Biochemist: The target is a phospholipase D-like domain-containing protein from Okeania.

Target sequence: MREYLVKALTEAKNRLMIVSPSIKVNVVDKEFLSNLEATLRRKVKVYIIYGIKGSNSQNDDKSIKQLENLKANHKNLLFDKTENSHRKQIICDDKFAIVTSFNFLSFRADPNLTYRDELGVIIRDKQTIEDLFNSGINLII

Starting minibinder: MTLEELEELVKQAAEKFKVDPVAYVLTAGEPVKDAPSDAPARVKGKDGKTYVLRPSKSKDGTPIVTIELDN

Every structure and outcome here is predicted by a model, and nothing is measured.

Does S58F with D60L make this a weaker binder?

Structural biologist: Yes, far weaker in the prediction. Binder S58, in strand 2, rests against target M1, and loop residue D60 hydrogen-bonds to that methionine's backbone. Phenylalanine adds bulk and leucine's side chain cannot hydrogen-bond, so either could explain why the mutant has no reliable placement.

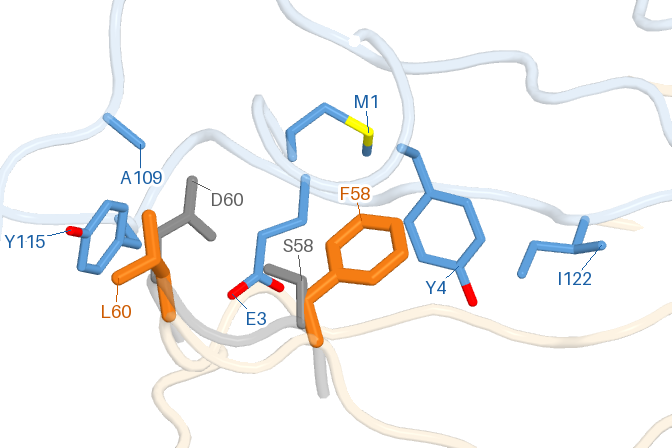
S58F and D60L near target M1, Y4 and Y115, with old side chains gray, new ones orange and target residues blue. In every panel, a dashed line is a polar contact in that particular model; a bond that most other predictions lack is treated as absent in the text.

Biochemist: Does D60E with E68K weaken or strengthen binding?

Structural biologist: It weakens predicted binding sharply, leaving the pose uncertain. The longer E60 may miss the hydrogen bond to target M1, while K68, in strand 3, puts a positive charge where glutamate lay against target R124.

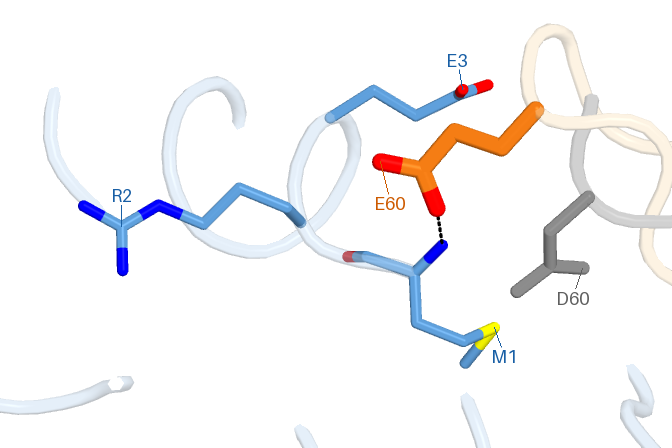
D60E beside target M1, R2 and E3.

Biochemist: Summarise the binding consequence of M1L, V25D and T62N.

Structural biologist: Greatly reduced binding is predicted, with no dependable pose. Originally, binder M1 meets target T128 and D131, V25 in helix 2 meets target L119, and T62 in strand 3 meets target M1 and E118. Charged aspartate beside a leucine is one plausible cost.

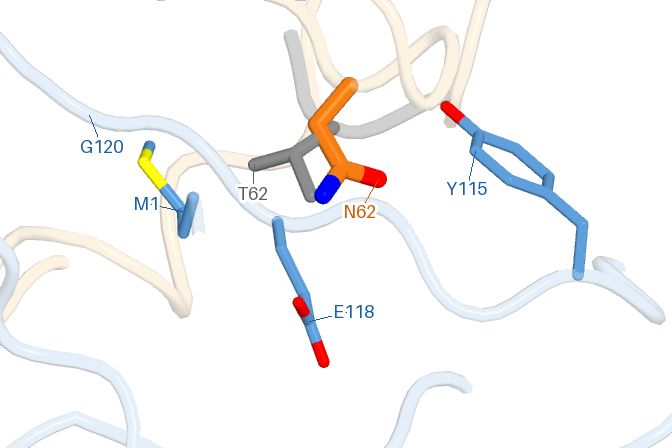
T62N among target M1, Y115, E118 and G120.

Biochemist: Consider E7R, V25P and V65A. Do they raise, lower or preserve binding?

Structural biologist: They lower it in the model, and the new contacts are unclear. Binder E7, in helix 1, starts against target F102. Proline may distort helix 2, and alanine may loosen strand 3 where V65 makes backbone hydrogen bonds with target G120 and I122.

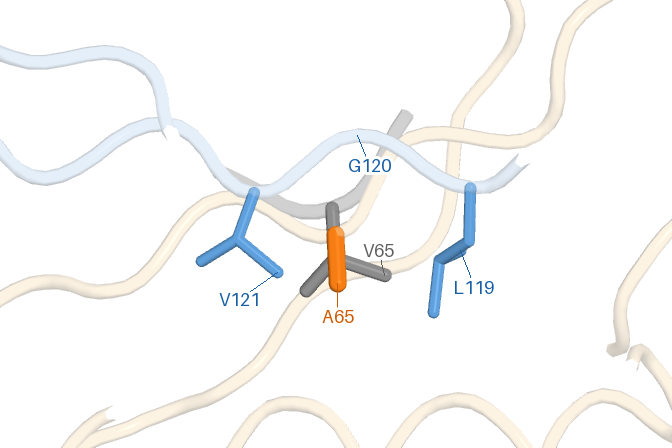
V65A beside target L119, G120 and V121.

Biochemist: Judge the A28Q, G61L and P63L mutant: does binding drop?

Structural biologist: Yes, predicted binding drops, and no clear pose emerges. Binder A28 and G61 have no stable target contacts, but the backbone of P63 bonds to target G120. Replacing glycine and proline may reshape the start of strand 3.

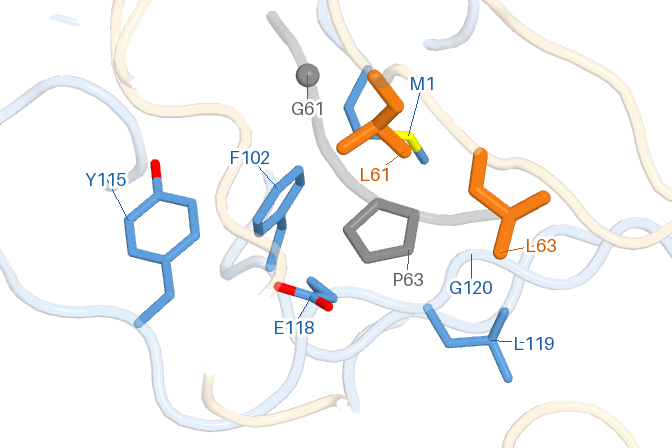
P63L and G61L near target M1, E118, L119 and G120.

Biochemist: Do V22E, D60G and T62I make a weaker binder?

Structural biologist: Yes, weaker as modelled, with uncertain docking. Binder V22, in helix 2, only grazes target F104 and F107, while D60 and T62 both meet target M1. Adding charge near aromatic rings or deleting the aspartate side chain could be responsible.

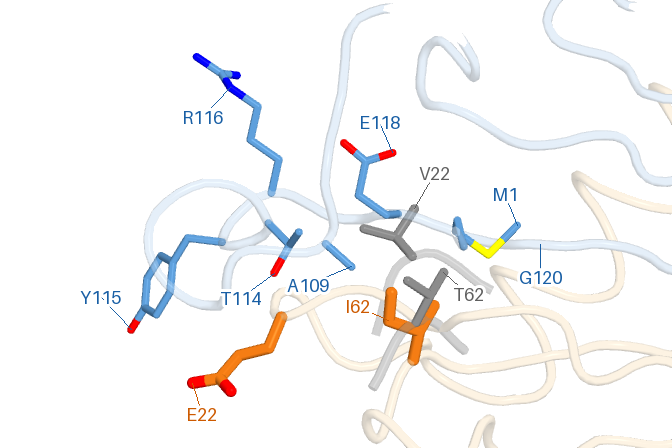
T62I and V22E with target M1, Y115, R116 and E118.

Biochemist: Do E7W, I64L and I67T weaken or strengthen binding?

Structural biologist: They weaken computed binding severely, and the mutant cannot be placed reliably. In strand 3, I64 nestles among target M1, Y4, G120 and I122, and I67 covers target V121. Altered branching and a polar threonine may spoil that hydrophobic fit, though tryptophan near target F102 could also contribute.

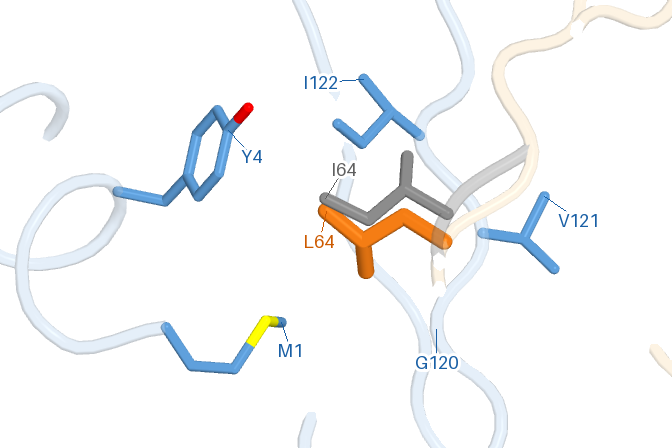
I64L among target M1, Y4, G120 and I122.

Biochemist: What is the consequence of P63A with T66P?

Structural biologist: Much reduced binding is expected, with no settled pose. Binder P63 pairs with target G120, and T66 lies against target I122 and R124. Proline restricts the backbone, so at position 66 it probably disturbs the strand pairing on either side.

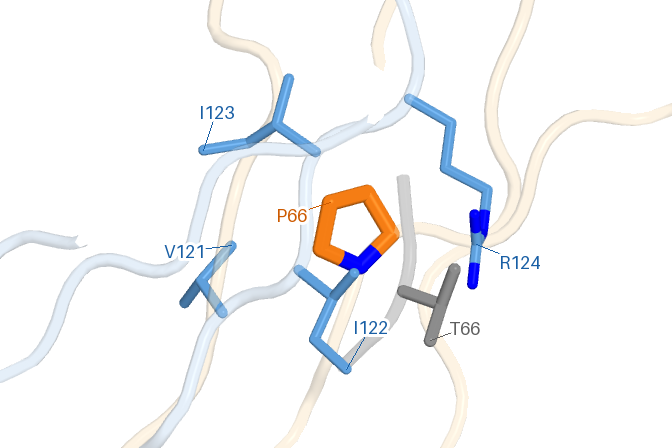
T66P, laid onto the earlier design's pose, beside target V121 through R124.

Biochemist: Consider L6M with V65N. Is binding raised, lowered or preserved?

Structural biologist: Lowered a great deal in the prediction, with the new contacts unresolved. Binder L6, in helix 1, touches target F102 and I123, and V65 pairs with the target's backbone. Asparagine is polar and favors strands less than valine, which may undermine that pairing.

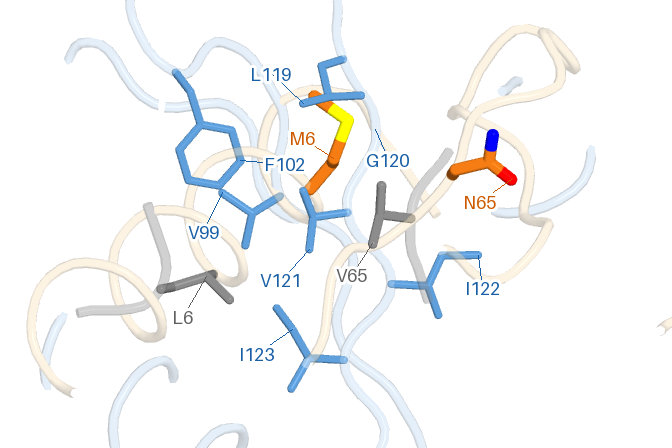
L6M and V65N, laid onto the earlier design's pose, near target F102, G120, I122 and I123.

Biochemist: Judge I64F with V65I: does binding drop?

Structural biologist: Yes, modelled binding drops and the pose becomes doubtful. Both strand 3 residues stay hydrophobic but grow, so crowding is a reasonable guess, particularly where I64 fits against target M1, Y4 and I122.

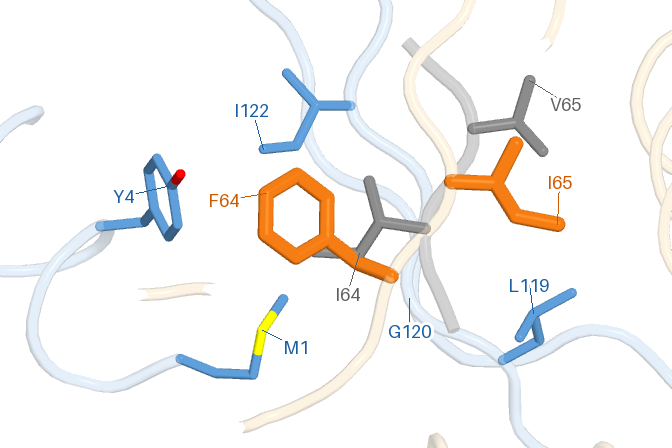
I64F and V65I near target M1, Y4, L119 and I122.

Biochemist: Do E30K, T50I, Y51R and S58A make a weaker binder?

Structural biologist: No, a stronger one by prediction, and this becomes the best design so far. In strand 2, Y51 simply leans on target D125, whereas positively charged R51 forms a salt bridge with it. Binder A58 keeps serine's contact with target M1, and positions 30 and 50 have no lasting contacts before or after. The bridge is a likely contributor, but all four substitutions arrive and carry forward together.

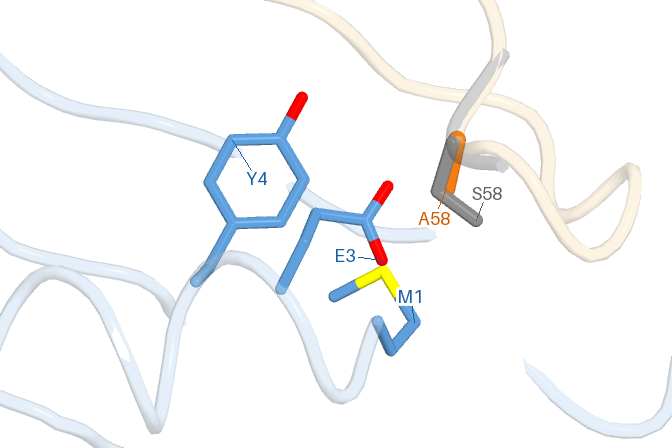
S58A beside target M1, E3 and Y4.

Biochemist: Does adding F17Y and T62I weaken or strengthen binding?

Structural biologist: Neither; predicted binding is about steady, and the pair is not kept. Position 17, in helix 1, has no regular target partner either way. Binder I62 touches target M1 and E118 as threonine does, suggesting that the hydroxyl is dispensable.

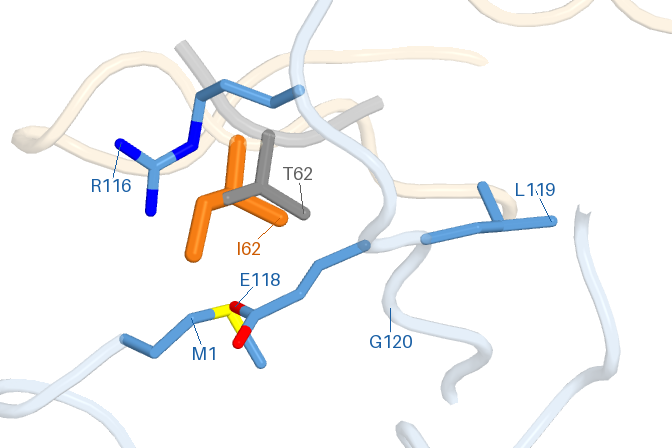
T62I near target M1, E118 and G120.

Biochemist: Summarise the effect of E7Q, A14R and K18P.

Structural biologist: Reduced binding in the model, with a shifted pose. In the best design so far, E7 forms a salt bridge with target R87; neutral Q7 instead lies against target F102 and L105. Binder R14 gains a glancing contact with target L119, while loop position 18 still has no stable partner. Losing the charge pair may matter.

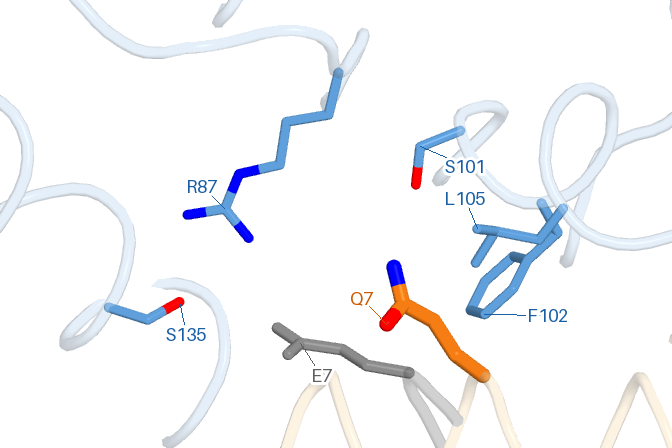
E7Q near target R87, F102 and L105.

Biochemist: Consider K59Y, T62F and I67V. Do they raise, lower or preserve binding?

Structural biologist: They lower predicted binding steeply, leaving no trustworthy pose. Binder K59, in a loop, contacts target E3, T62 meets target M1 and E118, and I67 covers target V121. The aromatic rings may fit poorly, and the shorter valine may cover less hydrophobic surface.

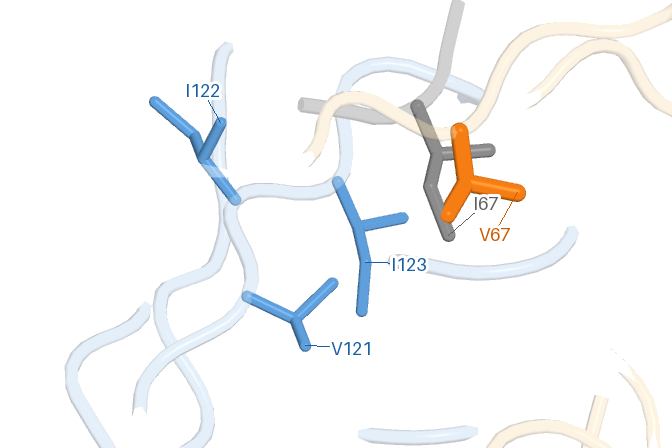
I67V beside target V121, I122 and I123.

Biochemist: Judge V10L, T27A and P55A: does binding drop?

Structural biologist: No, it climbs in the prediction, and all three are kept. In helix 1, V10 touches target F104, while the longer L10 reaches target F102 and V121, perhaps filling that hydrophobic patch better. Binder M1 also gains a backbone hydrogen bond to target T128. Positions 27 and 55 make no consistent contact, though indirect effects are possible.

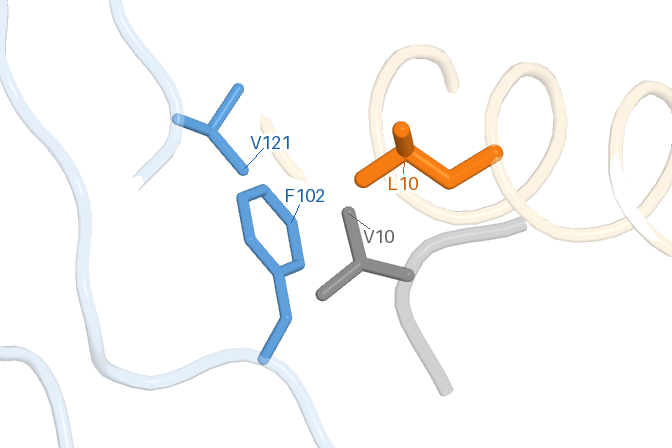
V10L near target F102 and V121, with the old binder laid onto the new pose.

Biochemist: Does V19K with P31I make a weaker binder?

Structural biologist: No, a stronger one as computed, and it becomes the best design so far. Neither loop position 19 nor position 31 in helix 2 holds the target before or after, so their contacts don't explain it. The pose shifts: binder P21 settles against target D131, L132 and S135, while binder M1 releases target T128 and D131.

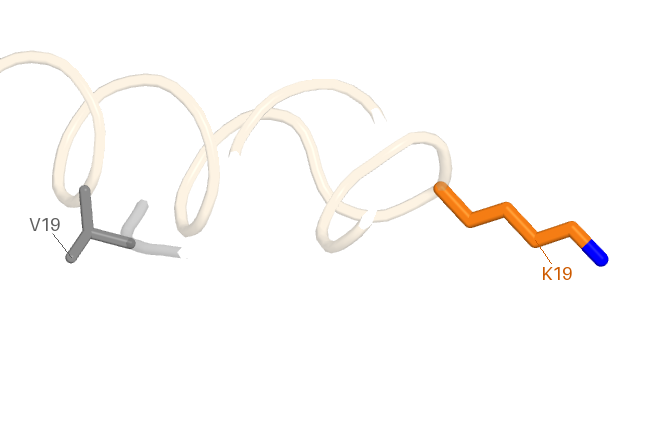
V19K, with the old binder laid onto the new pose and no target residue close enough to draw.

Biochemist: Do L26Y, D47H, R51K and A58V weaken or strengthen binding?

Structural biologist: They weaken it greatly in the model, and the placement is uncertain. In helix 2, L26 fits against target V99, T100 and S101, where tyrosine may be too large. Lysine may not reproduce R51's bridge to target D125, and valine adds bulk beside target M1. Binder D47 only brushes target Q127.

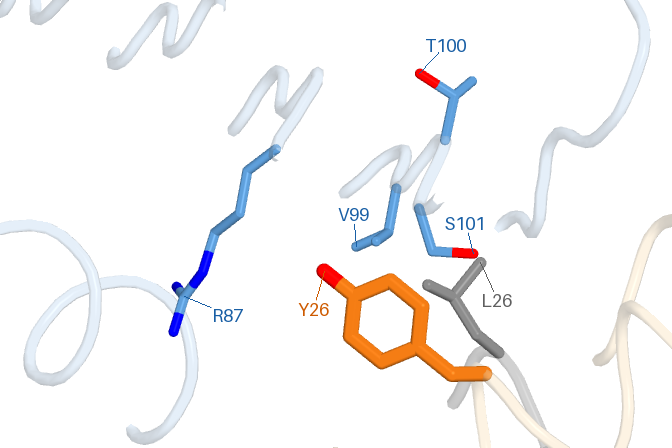
L26Y near target R87, V99, T100 and S101.

Biochemist: Summarise the consequence of V22P, K46I, D60A and E68A.

Structural biologist: Far lower predicted binding, without a credible pose. The new side chains cannot make K46's salt bridge to target D131 or D60's hydrogen bond to target M1. Proline may also disturb helix 2 where V22 meets target R87. Binder E68 has only marginal contact to lose, with target R124 and D125.

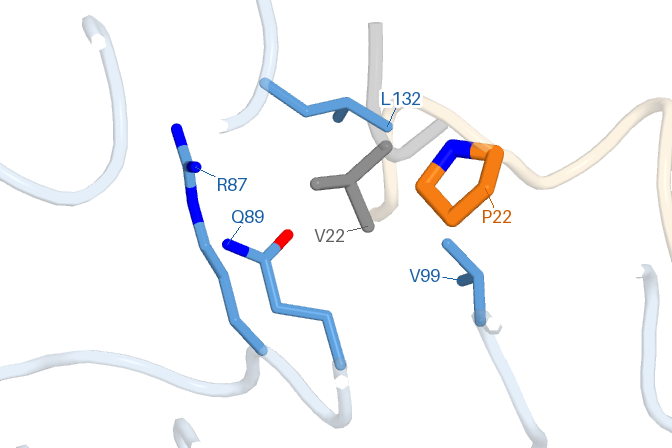
V22P near target R87, Q89, V99 and L132.

Biochemist: Consider P21E, G29M, K33R and K46E. Is binding raised, lowered or preserved?

Structural biologist: Lowered heavily, according to the prediction. Binder E46 loses the salt bridge to target D131, and E21 keeps only target L132 of proline's partners, suggesting that D131 repels the new negative charges. Binder M29 presses on target L119, while position 33 lets go of it. The pose also shifts, drawing binder L26 off target V99 and T100.

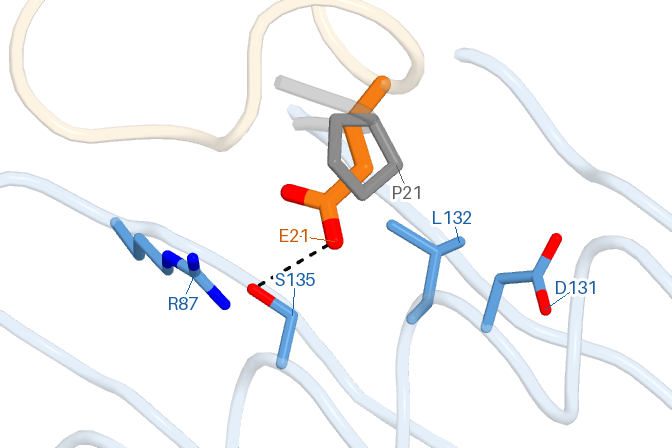
P21E near target R87, D131, L132 and S135.

Biochemist: Which design is best overall?

Structural biologist: The one carrying V10L, V19K, T27A, E30K, P31I, T50I, Y51R, P55A and S58A. It is predicted to bind far better than the starting design, and its interface is modelled with confidence.

Final sequence: MTLEELEELLKQAAEKFKKDPVAYVLAAGKIVKDAPSDAPARVKGKDGKIRVLRASKAKDGTPIVTIELDN

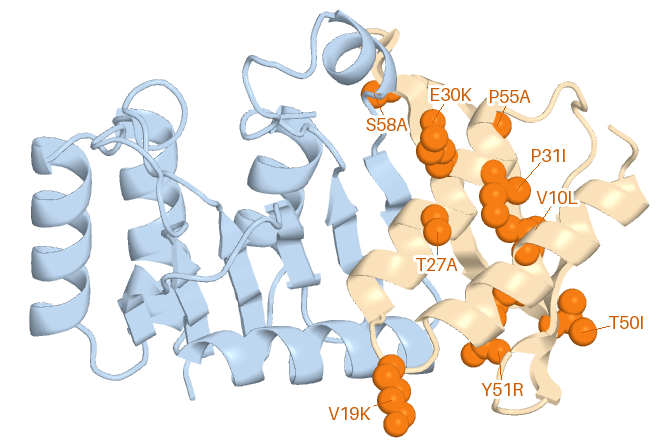
The final complex, with the target pale blue, the binder pale orange and side chains that differ from the start as orange spheres.

Biochemist: What does this target want from a binder?

Structural biologist: The predictions favor a strand whose backbone, at binder positions 63, 65 and 67, pairs with target G120, I122 and R124, with beta-branched hydrophobic residues at 64, 65 and 67. Around target M1, they favor a small residue at 58, aspartate at 60, and threonine or isoleucine at 62.

In helix 2, the modest nonpolar side chains of P21, V22, V25 and L26 cover a target surface that includes R87, V99, I123 and L132. Positively charged binder K46 and R51 complement target D131 and D125.

The predictions disfavor mutants with proline or polar replacements in the middle of strand 3, aromatic bulk at 26, 58, 62 or 64, loss of D60, or acidic residues facing target D131. Because every mutant combines substitutions, each of these preferences remains an inference.